# Side-chain replacements in a nanobody against an Hpt domain protein

The target is an Hpt domain protein from Rhodobacterales.

Target sequence: MIDWDRVRNLRDEIGADAFEEVVDLFLEEVQTEIDRLRAPREALDIEGQLHFLKGSALNLGFIAFSDLCHAGEAAAAAGQGGRVDLTEILCCFEQSKAAFLAGLTAEVMAA

Starting nanobody, numbered sequentially along the chain: EVQLVESGGGLVQPGRSLTLSCAASGFTVSDYIMGWYRQAPGKQRELVAAIFRERTKYIDSVRGRFTISRDNAKNSIYLQMNSLRPEDTALYYCARLWSFDDSETAVAYWGQGTQVTVSS

Structure prediction before any mutation:
């Protein structure tokens, strides 16, 4: 689920001419952090990594993914980081990214 | 590693001026939305000013008195604060932002903060 009103607000704030460049920078940074989540669980800072992903996802309008990151962050903060379903989080990201890229022209750039 | 280091805070009398600096490392400031937040005692952090390229945003209480600027050669942003008032007393934070939204949820990275105290 993508909050397209949030995405249109971001475009309006930064300017249509800079929008694609900024989105590319944000997606690259988020993808880098997503790739770090594939490391062995004992090497992860689950709480910190999900906190970053929650904030970046919210501002890109990835509301479903941001909700999962928030729940995982809260579990990790409570000492239950081992129970966080990272596979679900990674799958939700890929679905959100696909939906975002598929809808970006119709919902934001063509309007 | 992203780092934001604020400086320039201090004690000043009402009506005076002060310039805050924020040196950034680990990223190029001109590629991102940058901003200043402040936290008065007992209150939540609030946006003061933000800048991206030619675009700036200010909260109403500082408009006309404060100016945000960027120096790309020094990879730094500044906050020029003129006509300071006691209500400007706060811990001031440099921030890298995801958006111009005035909430803390727009913040990707925070600095450590520099104290500004305005009193007679």

Nothing here is measured: every structure and every effect on binding is predicted.

## Step 1: F100K

What is the verdict on F100K, in the binder's CDR3 loop?

Result: Predicted to be detrimental. Phe100 rests against target Glu13 and makes a backbone hydrogen bond to it. Lysine only grazes target His51 and Gly55, and the binder sits differently, suggesting that the ring helps position the loop. The starting design stays.

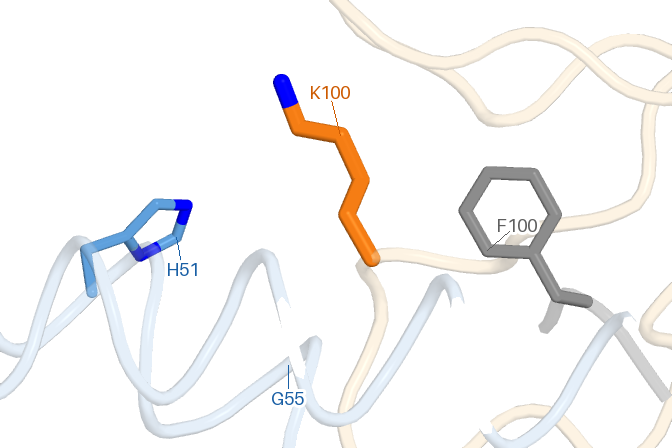
F100K near target His51 and Gly55, with the old binder laid onto the new pose, the old side chain gray, the new one orange and target residues blue. Here and below, any dashes link polar atoms that lie close in one sampled model; the discussion ignores those that don't recur across predictions.

## Step 2: Y32N

If Y32N were made in CDR1, would the binder lose grip?

Result: Yes, its predicted grip would loosen greatly. Tyr32 lies against target Phe26, whereas the asparagine variant cannot be placed reliably. A short polar side chain probably makes a poor partner for this hydrophobic patch. Tyr32 stays.

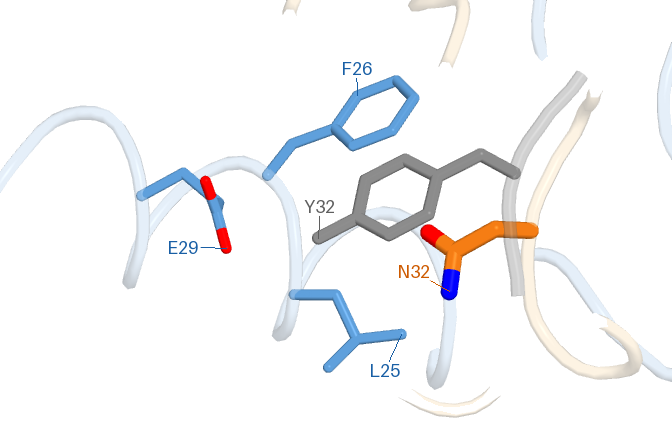
Y32N beside target Leu25, Phe26 and Glu29.

## Step 3: R55E

What happens to binding if we go with R55E, in CDR2?

Result: Predicted binding gets much weaker. Arg55 leans on target Ile14 and hydrogen-bonds to its backbone; with glutamate, no dependable binding arrangement emerges. Glutamate cannot donate that bond and may be repelled by target Asp12 and Glu13. The replacement is dropped.

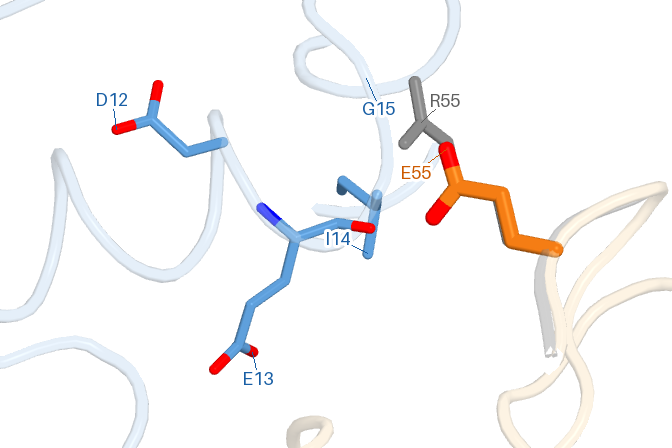
R55E laid onto the earlier design's pose, with target Asp12, Glu13, Ile14 and Gly15.

## Step 4: L97H

If we swap in L97H, in CDR3, does the binder hold on any differently?

Result: Yes, its predicted hold weakens. Leu97 only brushes target Phe26. Histidine meets target Ile14 and Val22, but in a different binding orientation, so its contacts may come at the expense of the original fit. Leu97 stays.

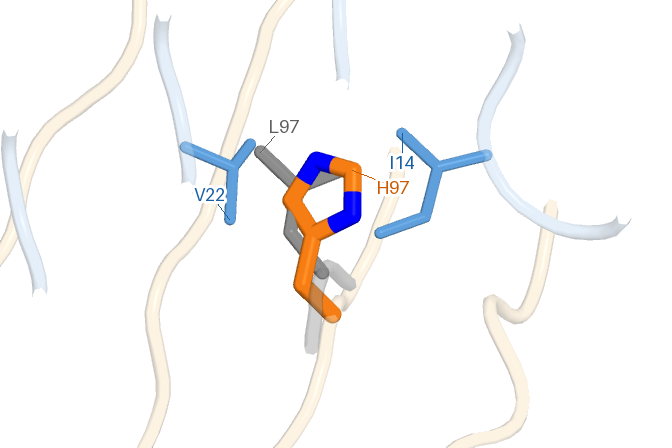
L97H near target Ile14 and Val22, with the old binder laid onto the new pose.

## Step 5: A106N

What is the verdict on A106N, in CDR3?

Result: Predicted to be neutral. Both side chains only skim target Asn59. Binder Thr105 loses its backbone hydrogen bond to that residue, at no evident cost here. The starting design remains the best design so far.

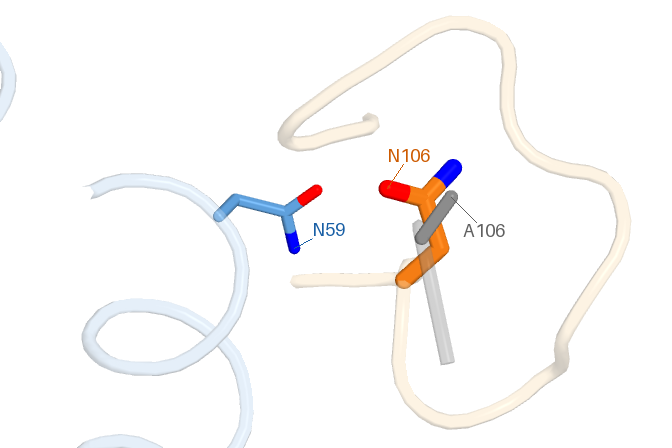
A106N beside target Asn59.

## Step 6: Y32M

Would making Y32M, in CDR1, loosen the binder's grip?

Result: No, its predicted grip would tighten. Tyrosine's contact with target Phe26 gives way to methionine's with Leu25, and the flexible, nonpolar chain may fit this patch better. Elsewhere, binder Arg55 gains a hydrogen bond to the backbone of target Asp12, while binder Asp101 loses its salt bridge to target Arg6. Y32M is carried forward.

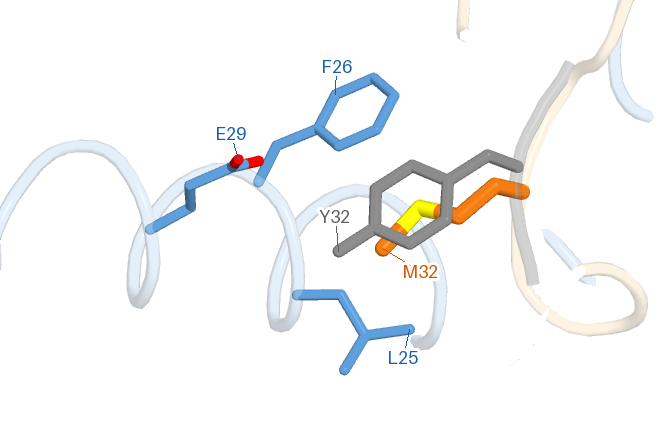
Y32M with target Leu25, Phe26 and Glu29.

## Step 7: W98F

What happens to binding with W98F, in CDR3?

Result: Predicted binding falls sharply. Trp98 nestles among target Phe26, Phe52, Gly55, Ser56 and Asn59. The phenylalanine variant has no trustworthy placement, suggesting that a smaller aromatic ring cannot span this site. Trp98 stays.

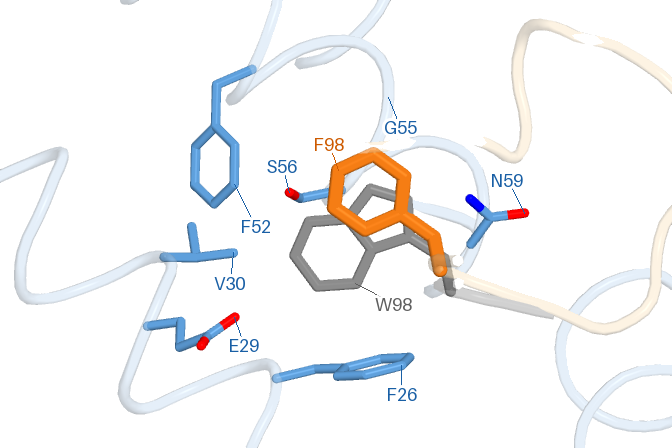
W98F among target residues including Phe26, Phe52, Ser56 and Asn59.

## Step 8: S99G

Does swapping in S99G, in CDR3, change the binder's hold?

Result: Yes, it is predicted to hold less well. Ser99 hydrogen-bonds to target Arg6 and Asn59, while glycine makes only glancing contact with target Arg6, Leu10 and Glu13. The missing hydroxyl is the likely cause, perhaps alongside added loop flexibility. Ser99 is kept.

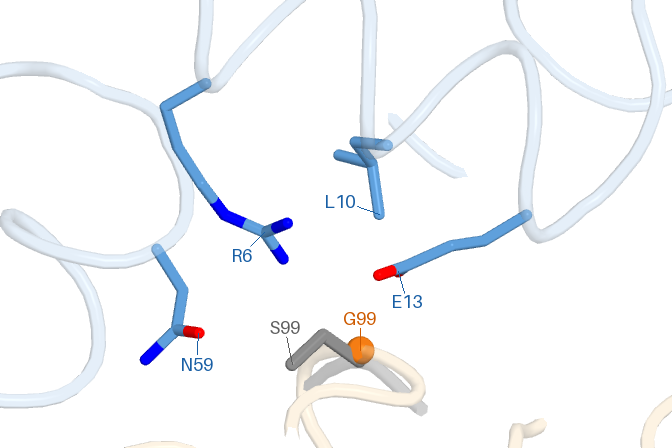
S99G with target Arg6, Leu10, Glu13 and Asn59.

## Step 9: W98V

What is the verdict on W98V, in CDR3?

Result: Predicted to be strongly detrimental. Tryptophan reaches from target Phe26 across to Phe52 and Asn59; with valine, the binder's position becomes uncertain. Valine is hydrophobic but presumably far too short to cover that surface. It is not adopted.

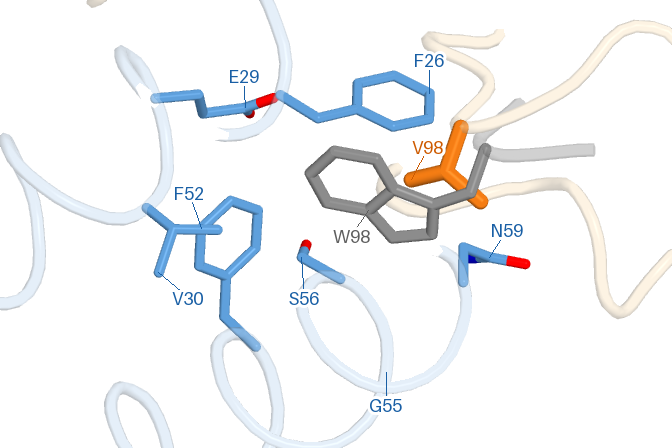
W98V with target residues including Phe26, Phe52 and Asn59.

## Step 10: R55N

If R55N were made in CDR2, would the binder lose grip?

Result: Yes, its modelled grip would loosen. In the best design so far, Arg55 lies along target Ile14 and hydrogen-bonds to the backbone of Asp12. Asparagine only just reaches target Glu13. It can donate hydrogen bonds but seems to lack the necessary length. Arg55 stays.

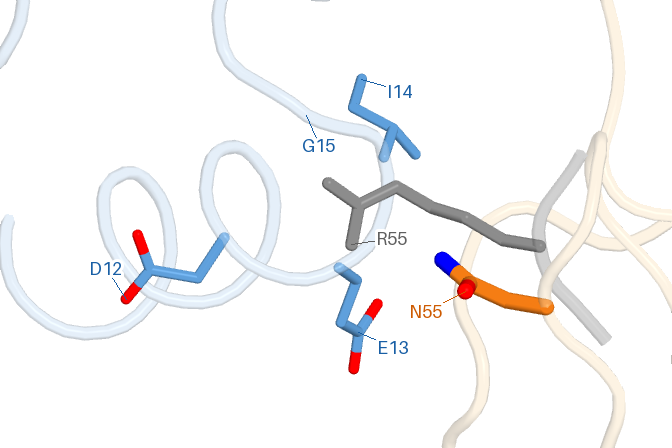
R55N near target Asp12, Glu13, Ile14 and Gly15.

## Step 11: L97Q

What happens to binding if we go with L97Q, in CDR3?

Result: Predicted binding is roughly unchanged. Glutamine, like leucine, hardly meets target Phe26, which may explain why a polar side chain is tolerated. Binder Arg55 loses its bond to the backbone of target Asp12 without an apparent penalty. Leu97 is retained.

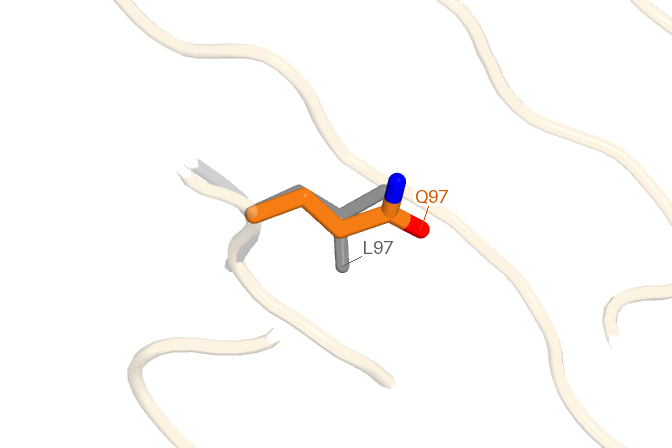
L97Q, with no target residue close enough to be drawn.

## Step 12: W98Q

If we swap in W98Q, in CDR3, does the binder hold on any differently?

Result: Yes, its predicted hold is far weaker. Tryptophan's broad contact around target Phe26 and Phe52 gives way to a complex that cannot be modelled with confidence. With phenylalanine and valine also faring badly, the large, flat indole ring appears to be what matters. Trp98 remains.

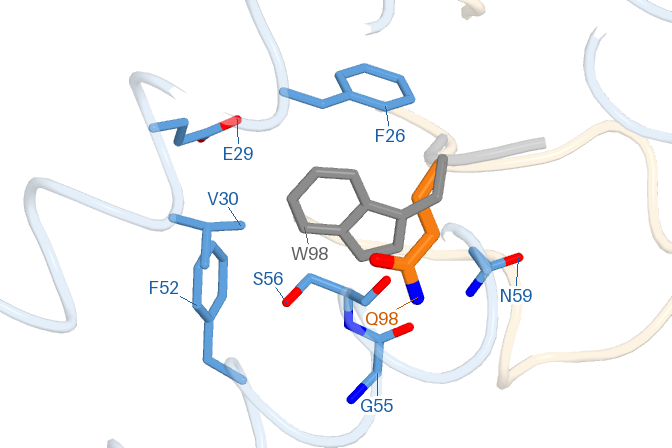
W98Q laid onto the earlier design's pose, with target residues including Phe26, Phe52 and Asn59.

## Step 13: R55Q

What is the verdict on R55Q, in CDR2?

Result: Predicted to be highly detrimental. Glutamine still rests on target Ile14 and bonds to its backbone instead of Asp12's. Binder Phe100 gains contact with Ile14, but binder Ile33 loses it, and binder Met32 leaves target Leu25. Those losses may explain a drop that the local contacts do not. Arg55 is kept.

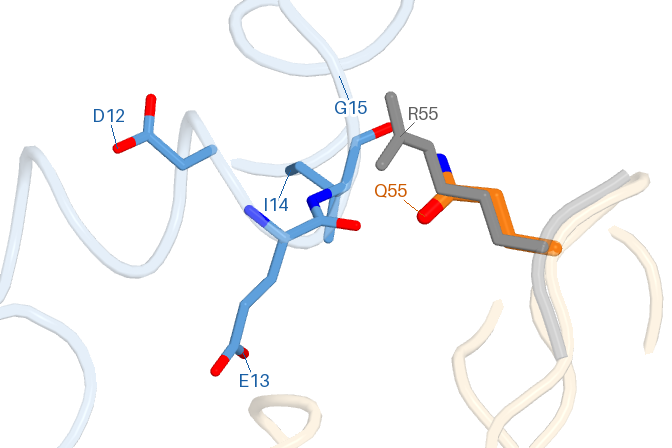
R55Q beside target Asp12, Glu13, Ile14 and Gly15.

## Step 14: D31K

Would making D31K, in CDR1, loosen the binder's grip?

Result: No, its grip is predicted to tighten. Both side chains lie against target Leu25, but aspartate puts a negative charge near target Glu21, a repulsion that lysine probably relieves. Binder Trp98 also gains contact with target Glu29, while binder Arg55 loses its bond to target Asp12. D31K joins Y32M in the best design so far.

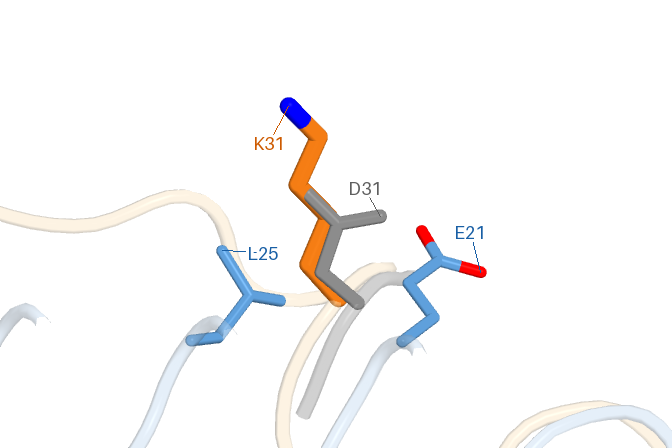
D31K with target Glu21 and Leu25.

## Step 15: A106N

What happens to binding if A106N, in CDR3, is added to Y32M and D31K?

Result: Predicted binding gets weaker. Either side chain again only skims target Asn59, and binder Thr105 again loses its backbone hydrogen bond there, although binder Arg55 regains its bond to target Asp12. The contacts do not explain why this replacement was neutral earlier and costs something now. Ala106 stays.

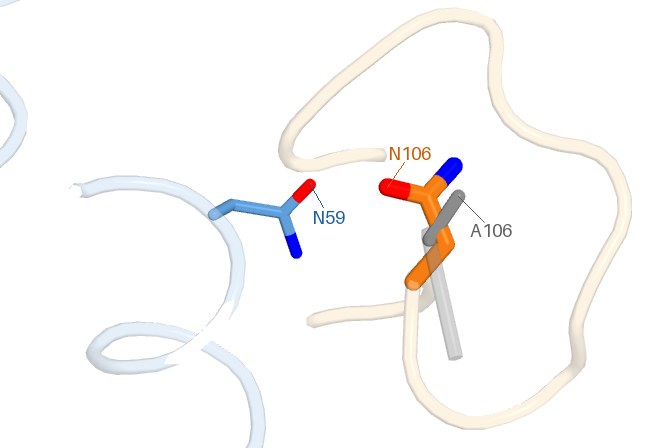
A106N next to target Asn59.

## Step 16: F52V

Does swapping in F52V, in CDR2, change the binder's hold?

Result: Yes, it is predicted to hold on better. The binder's Phe52 touches target Ile14, Ala18 and Val22, whereas valine keeps only Ile14. However, binder Ile33 now reaches target Val22 and Phe26, and binder Arg55 meets target Gly15, though binder Trp98 loses contact with target Glu29. The smaller side chain may let its neighbours settle closer. F52V is carried forward.

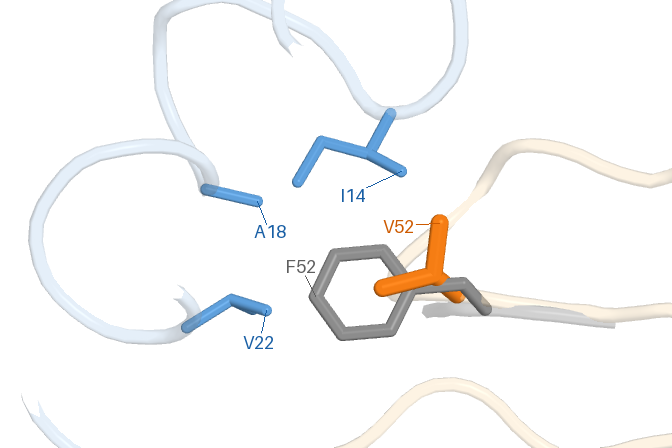
F52V with target Ile14, Ala18 and Val22.

## D31K, Y32M and F52V together

The best design overall carries these three replacements. It is predicted to bind far better than the start, and its interface is modelled with confidence.

Final sequence: EVQLVESGGGLVQPGRSLTLSCAASGFTVSKMIMGWYRQAPGKQRELVAAIVRERTKYIDSVRGRFTISRDNAKNSIYLQMNSLRPEDTALYYCARLWSFDDSETAVAYWGQGTQVTVSS

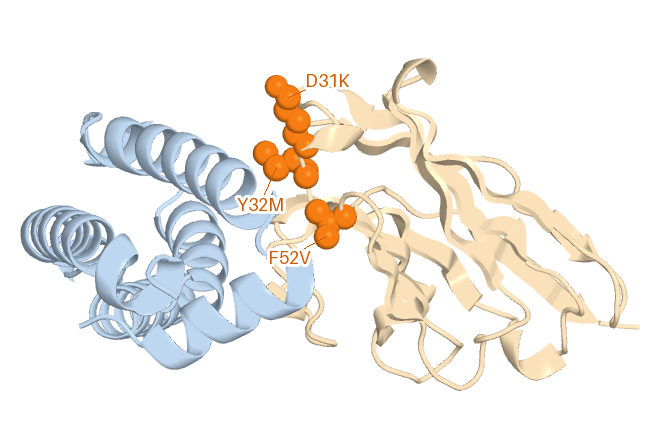
The whole final complex, with the target pale blue, the binder pale orange and side chains that differ from the start as orange spheres.

## What does this target want from a binder?

In CDR3, the predictions favor a large indole at binder position 98, spanning target Phe26, Phe52 and Asn59. Beside it, they favor the hydroxyl of Ser99 for target Arg6 and Asn59, and the ring of Phe100 against target Glu13.

Across the hydrophobic surface of target Ile14, Val22, Leu25 and Phe26, they favor moderately sized nonpolar side chains: binder Met32, Ile33 and Val52. Binder position 55 does best with long, positive arginine, and position 31 prefers lysine to aspartate. In the final model, binder Arg53, Arg96 and Asp101 form salt bridges with target Glu21, Glu29 and Arg6, respectively, though no step tests these binder residues or Ile33.

In the binder, the predictions argue against shrinking Trp98 or Arg55, placing an acid at 31 or 55, and using asparagine at 32, histidine at 97, glycine at 99 or lysine at 100. Asparagine at 106 is neutral at best.